Shaping a minibinder against a Flavobacterium DsrE/DsrF/TusD protein

The target, a DsrE/DsrF/TusD sulfur relay family protein from Flavobacterium: MKILIILNDAPYANEKSYNGLRTGIQLLNQVKDIQISYFLFSDSIGSIIQNQKPSATKYNAGELIEELISKGASIKICKSCMEARGNINKIEGVEISNMAEYSNLIINADKIITF

The starting design, a 94-residue minibinder: GLAEAIEKLVKNGGSEKAIRELMKEVEKQGLSPKEAFKVYQQIVRALQEKANNSKLSEKQRKKILKGMKLLWKKFKSYMRRKRKNDKYDDYDNN

Predicted complex (target, then binder):
């Protein structure tokens, strides 16, 4: 089963990206034969920055991204969204992507979840 | 070869020895970062499915999950080195 999870929001301004990240982790932990792909738009690319050290939150979005990758999830980010926000040092294993690849993810997904 | 190293690693649930042997084959084959990441995804997905087997003891599951974390660490290091070498070698072509 192929699931596409779309993130739109910055990780620390609200809990939408947190919930999206932990949803994928939970699915990977309990569902057999599952393939999780993420596509990150807009401010959600804040989750894939290296060396995050949030001081007042109960989670670290970068650590959740690393855990997802360590469990076989695909993490792709919108190229134009990244360029609009300047050069960032992305977490290893995060792939720069585009609308053509996003469209293919949509077509091939069995389920699509947006956060 | 590479296929044999992958099969061995998946069969033994991601032991440190099997991971080291796999990384030797990955280095020998000279995989690009993109190719290496695809190999990594194939293996870790198989290990994750094995770890989700309801017949495993907690000790067995924990061992596989530990192996998966070590595997990612090794592949991350390899891919980072290969990208750095490519950039280093290519950037003075200007």
């Amino acid at each position: 089963m192929k699931i596409l999870i779309i993130l739109n929001d910055a990780p620390y301004a609200n809990e939408k990206s947190y919930n999206g990240l932990r949803t994928g982790i939970q699915l990977l932990n309990q569902v057999k034969d599952i393939q999780i792909s993420y596509f990150l738009f807009s401010d959600s690319i804040g989750s894939i920055i290296q060396n995050q050290k949030p001081s007042a939150t109960k989670y670290n979005a970068g650590e959740l991204i690393e855990e997802l990758i360590s469990k076989g999830a695909s993490i792709k980010i919108c190229k134009s969204c990244m360029e609009a926000r300047g050069n960032i040092n992305k977490i290893e294993g995060v792939e720069i992507s585009n609308m053509a690849e996003y469209s293919n993810l949509i077509i091939n997904a069995d389920k699509i979840i947006t956060f | 070869g590479l296929a044999e190293a992958i099969e061995k690693l998946v069969k033994n649930g991601g032991s440190e020895k099997a991971i080291r042997e796999l990384m030797k084959e990955v280095e020998k084959q000279g995989l690009s970062p993109k190719e290496a990441f695809k190999v990594y995804q194939q293996i870790v997905r198989a290990l994750q499915e094995k770890a989700n087997n309801s017949k495993l003891s907690e000790k067995q599951r924990k061992k596989i999950l530990k192996g998966m974390k070590l595997l990612w660490k090794k592949f991350k290091s390899y891919m980072r080195r290969k990208r750095k070498n490519d950039k280093y070698d290519d950037y003075d072509n200007n």

All the structures and binding effects described here were predicted by computation, and none was measured.

The site centered on target helix residues E66, I69, S70 and K71 and the nearby loop holding E92 and G93, with L28 and D33 to one side. From binder helix 3, F37 lay against target G93 and E95, while Y40 and Q48 made hydrogen bonds to the target's backbone. From binder helix 4, M68, W72 and M79 supplied packing, and K76 and R83 formed salt bridges with target E66 and E92, respectively. Each mutant was made from and compared with the baseline, the best design up to that point, and every change was in the binder.

The first mutant carried W72S in helix 4, where the tryptophan had hydrogen-bonded to target E66 and rested against I69, S70 and E92. The change was expected to hurt. The binder could no longer be placed reliably on the target, probably because serine was too small to cover the surface that the ring had occupied.

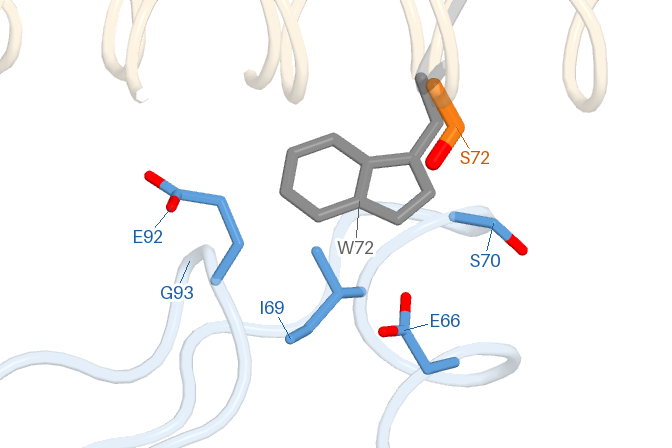
W72S laid onto the earlier pose, with the old side chain in gray, the new one in orange and target E66, I69, S70, E92 and G93 in blue. Only one of the repeated predictions is pictured each time, with dashes for its possible hydrogen bonds; the text follows the consensus of the predictions, so the two can differ.

The next mutant combined W72M with V44I, at a helix 3 valine that had only grazed target S70, K71 and G72. By the model, it was less likely to bind. Its position on the target was uncertain. Flexible methionine may have been a poor substitute for a flat ring, though the extra bulk at 44 could also have contributed.

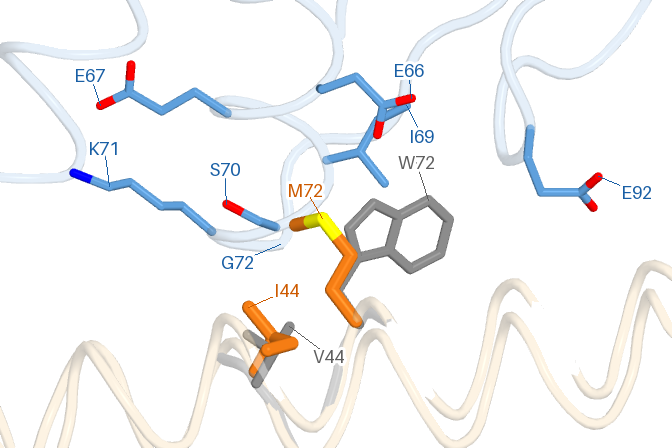
W72M and V44I laid onto the earlier pose, near target E66, I69, S70, K71, G72 and E92.

W72Y again replaced the tryptophan lying on target I69, S70 and E92. The predicted effect was positive, and this mutant became the baseline. Tyrosine kept the hydrogen bond to target E66, packed against E66, I69 and S70, and added a hydrogen bond to the backbone of E92. The binder also shifted: its R61 bonded to the backbone of target N29, its R80 met target E92, and its R83 came near the like charge of target K90. The position seemed to suit an aromatic ring, particularly one tipped with a hydroxyl.

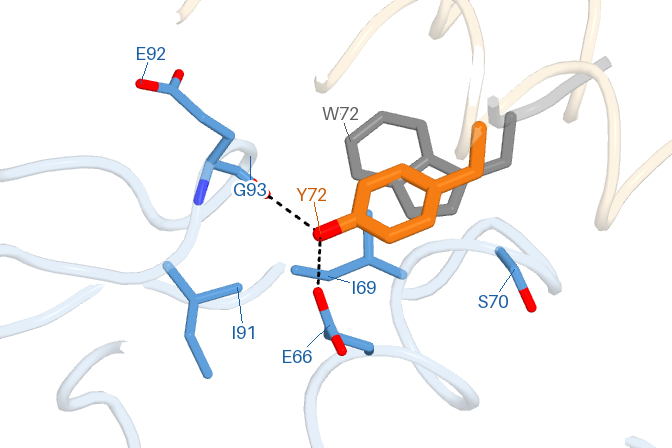
W72Y among target E66, I69, S70, I91, E92 and G93.

R61M and R80N together altered the helix 4 arginines that now touched target N29 and E92. The pair was predicted to be severely damaging, and no dependable bound arrangement emerged. Removing positive charge and reach beside the acidic target E92 was a plausible cause, but the two changes could not be separated.

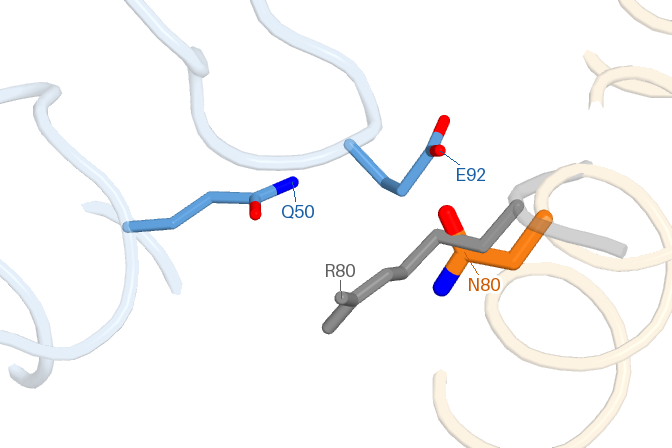
R80N with target Q50 and E92.

K76Y replaced the lysine that bridged to target E66 and leaned on E92. It came with N94L at the binder's last residue, which had brushed target K79 and N98. This mutant was far less likely to bind, by the model, and its placement was unresolved. Tyrosine could not form the salt bridge, a likely source of the loss, although N94L may have shared the blame.

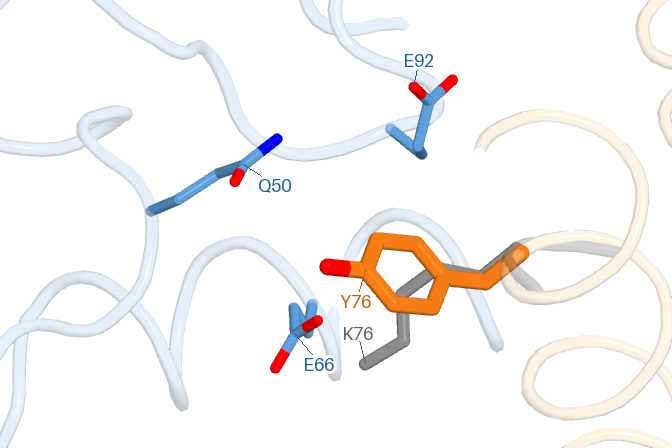
K76Y laid onto the earlier pose, beside target Q50, E66 and E92.

K69M and N94A changed two residues at the fringe, the helix 4 lysine just reaching target S70 and the terminal asparagine just reaching K79 and N98. The predicted effect was negative. Binder M69 still skimmed target S70, and A94 had no lasting partner. Elsewhere, binder V44 lost its packing on target G72, and binder R61 its bond to target N29. The cost may have been indirect, since the local contacts explained little.

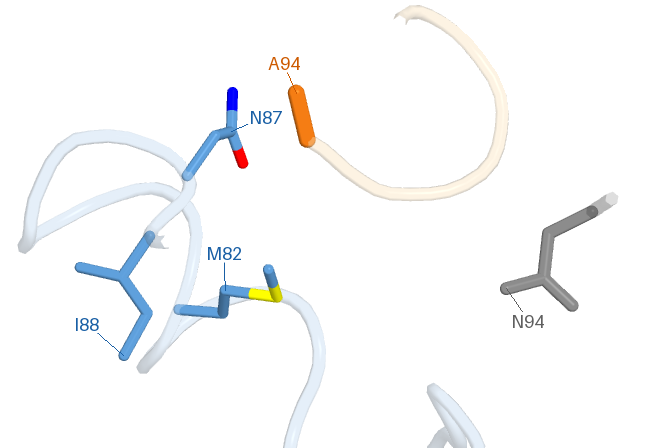
N94A near target M82, N87 and I88, with the old binder laid onto the new pose.

K76R put arginine in place of the lysine between target E66 and E92. It was predicted to be tolerated, with no clear gain, so the baseline stood. Arginine preserved both the salt bridge and the packing, suggesting that either long, positive side chain could serve. The bond from binder R61 to target N29 disappeared at no evident cost.

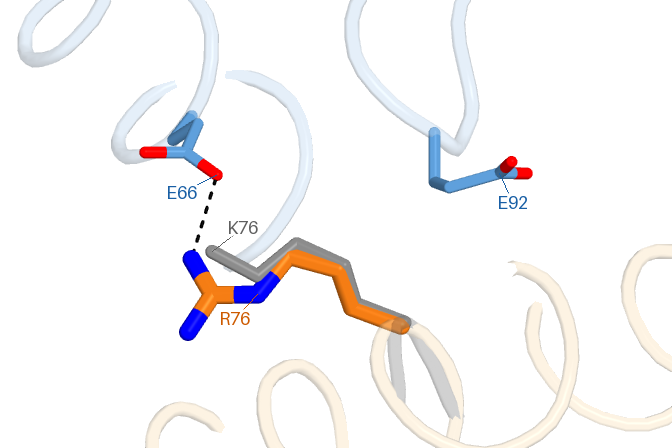
K76R with target E66 and E92.

In helix 3, Y40V replaced a tyrosine that sat against target I69 and hydrogen-bonded to its backbone. The change was expected to hurt badly. The model gave no trustworthy pose, perhaps because short, branched valine could not span the distance to the target helix.

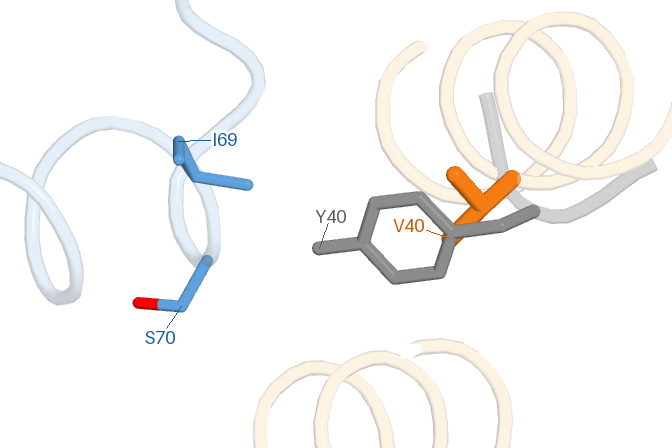
Y40V with target I69 and S70.

R80W exchanged the helix 4 arginine lying along target E92 for tryptophan. Binding became less likely, by the model. The new ring made only glancing contact with that glutamate, and binder R61 lost its bond to target N29. As with the earlier mutant containing R80N, the result was consistent with an acidic neighbor preferring a flexible, positive partner.

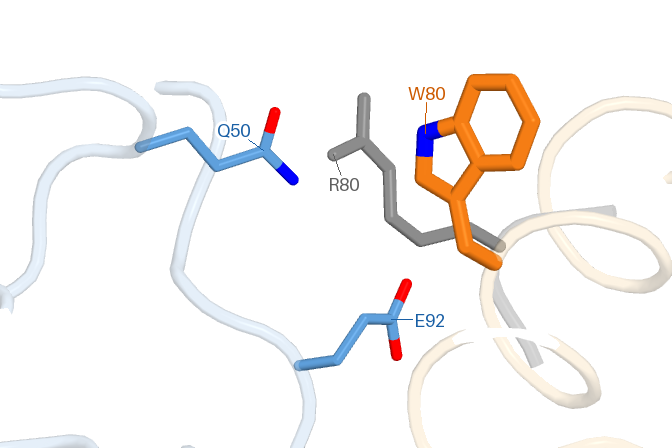
R80W with target Q50 and E92.

N52D and S54D placed aspartates in helix 3 and the following loop, where the asparagine had packed against target K32 and the serine had scarcely reached it. The pair was predicted to be advantageous and was carried forward. Binder D54 formed a salt bridge with target K32. Binder D52 kept the packing, used its own backbone to hydrogen-bond to that lysine, and also bonded to the backbone of target D33. Pairing with the lysine probably outweighed bringing a negative charge near D33, although neither change was tested alone. Once again, binder R61 let go of target N29.

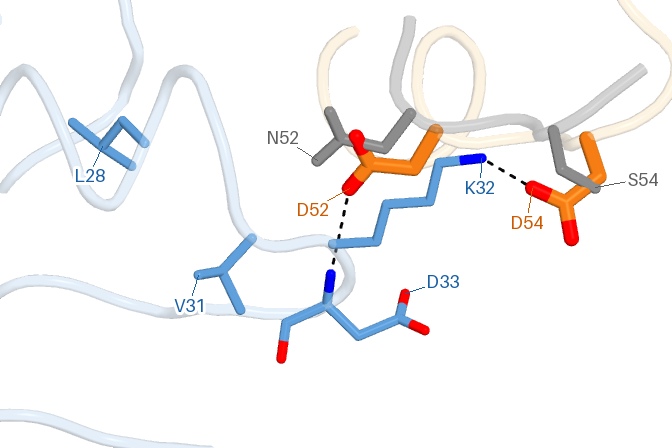
N52D and S54D near target L28, V31, K32 and D33.

Q48R altered a helix 3 glutamine that by now made only faint contact with target L28 and K71. It was expected to help, and it joined the baseline. The arginine lay against target L28 and hydrogen-bonded to its backbone, while binder R83 gained packing on target E92. The longer side chain likely closed a gap, offering a nonpolar stem to the leucine and a donor to its carbonyl.

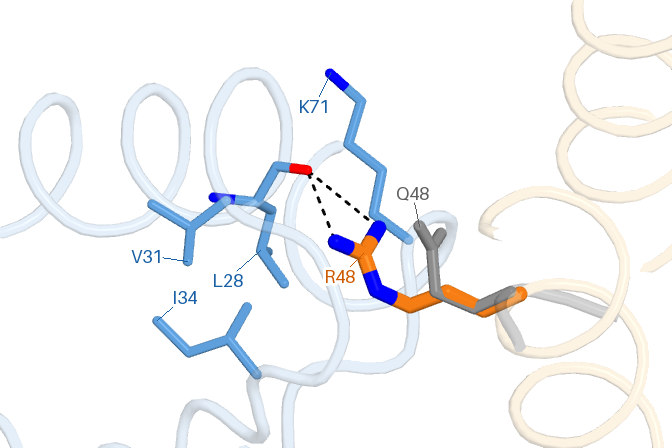
Q48R among target L28, V31, I34 and K71.

L65Y changed a helix 4 leucine that had no consistent contact with the target. The predicted effect was neutral, and the change was left out. Tyrosine found no steady partner either, which probably explained the indifference.

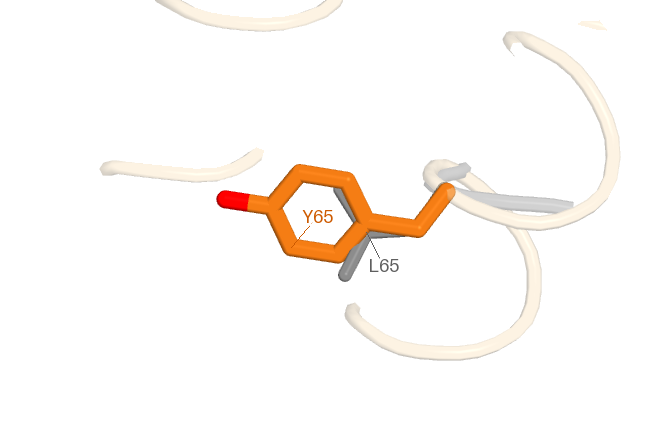
L65Y, with no target residue close enough to be drawn.

A46E added a charge at a helix 3 alanine that also lacked regular target contact. By the model, this mutant was about as likely to bind as the baseline, which was retained. The glutamate did not engage the target. Elsewhere, binder R48 bonded to the backbone of target K71, binder Y91 met target I88, and binder R61 no longer sat near the like charge of target K32, but these shifts brought no clear predicted benefit.

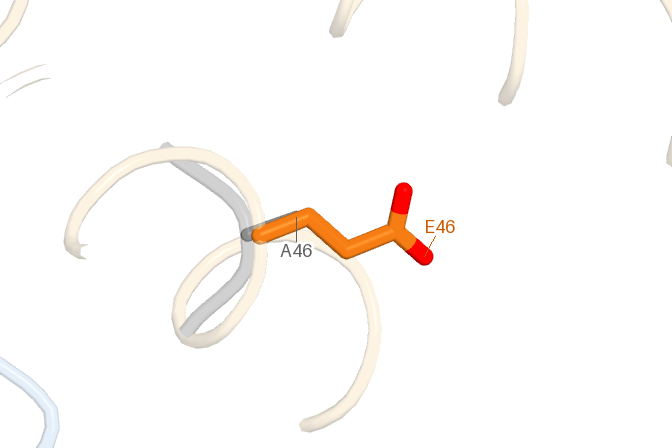
A46E, with no target residue within drawing range.

Y40H returned to the tyrosine that packed against target I69 and bonded to its backbone. The predicted effect was positive, making this the new baseline. Histidine kept the packing without the hydrogen bond. Binder F37 now also rested on target I69, and binder V44 on target K71, while the close approach of charges between binder D52 and target D33 disappeared. Packing was lost between binder M68 and target K71, and between binder R83 and target E92. Taken with Y40V, this suggested that a ring reaching target I69 mattered more than the hydroxyl, and that a smaller ring let its neighbors settle closer.

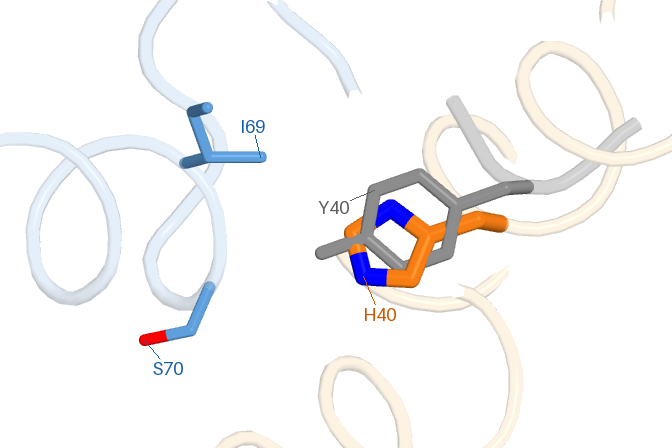
Y40H with target I69 and S70.

L65Y was then tried on this baseline, where the leucine still had no steady target contact. It was expected neither to help nor to hurt, and was not adopted. The tyrosine now brushed target L28, apparently too lightly to matter.

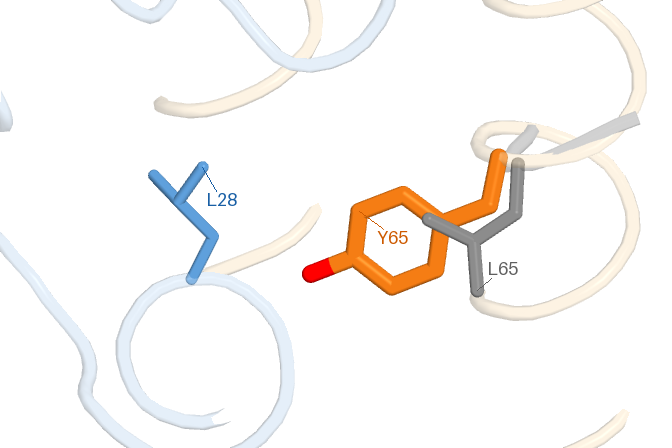
L65Y with target L28.

K76R was also repeated, at the lysine still paired with target E66 and resting on E92. The change was predicted to be tolerated, and the baseline kept its lysine. Arginine reproduced both contacts, again suggesting that charge and reach were what counted.

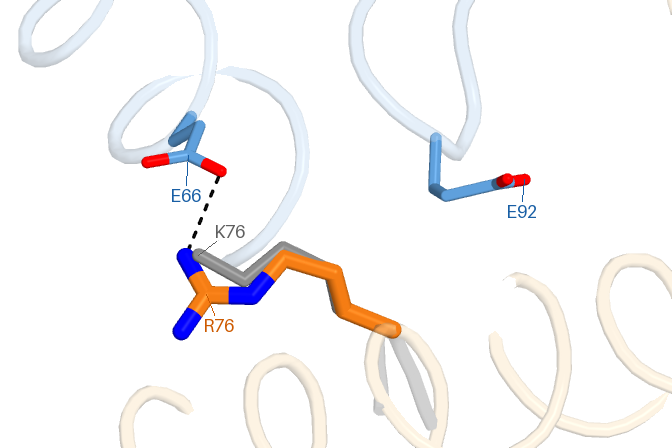
K76R beside target E66 and E92.

The best design overall carried Y40H, Q48R, N52D, S54D and W72Y. By the model, it was far more likely to bind than the starting design, and its interface was predicted with confidence.

Its sequence: GLAEAIEKLVKNGGSEKAIRELMKEVEKQGLSPKEAFKVHQQIVRALREKADNDKLSEKQRKKILKGMKLLYKKFKSYMRRKRKNDKYDDYDNN

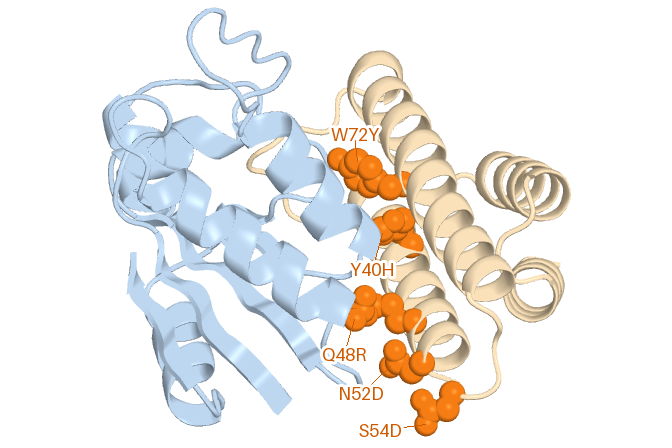
The whole final complex, with the target in pale blue, the binder in pale orange and the side chains that differ from the start as orange spheres.

The predictions favored a binder with two rings against target I69: histidine at 40 and tyrosine at 72, the latter also bonding to the backbone of target E92. Binder F37, V44 and M79 supplied nonpolar packing around them, and binder Y91 rested on target M82 and I96. Facing the acidic target E66 and E92, they favored long, positive side chains, with lysine or arginine at 76 and arginine at 80, alongside the salt bridge from binder R83. At the other side of the site, they favored arginine at 48 reaching target L28, and aspartates at 52 and 54, taken as a pair, around target K32.

The predictions argued against valine at 40, serine at 72 and tryptophan at 80. Less directly, because these changes came in pairs, they also argued against methionine at 72, against removing the positive charge at 76 or at 61 and 80, and against combining K69M with N94A. The changes at 46 and 65, which lacked firm contact with the target, offered no predicted gain.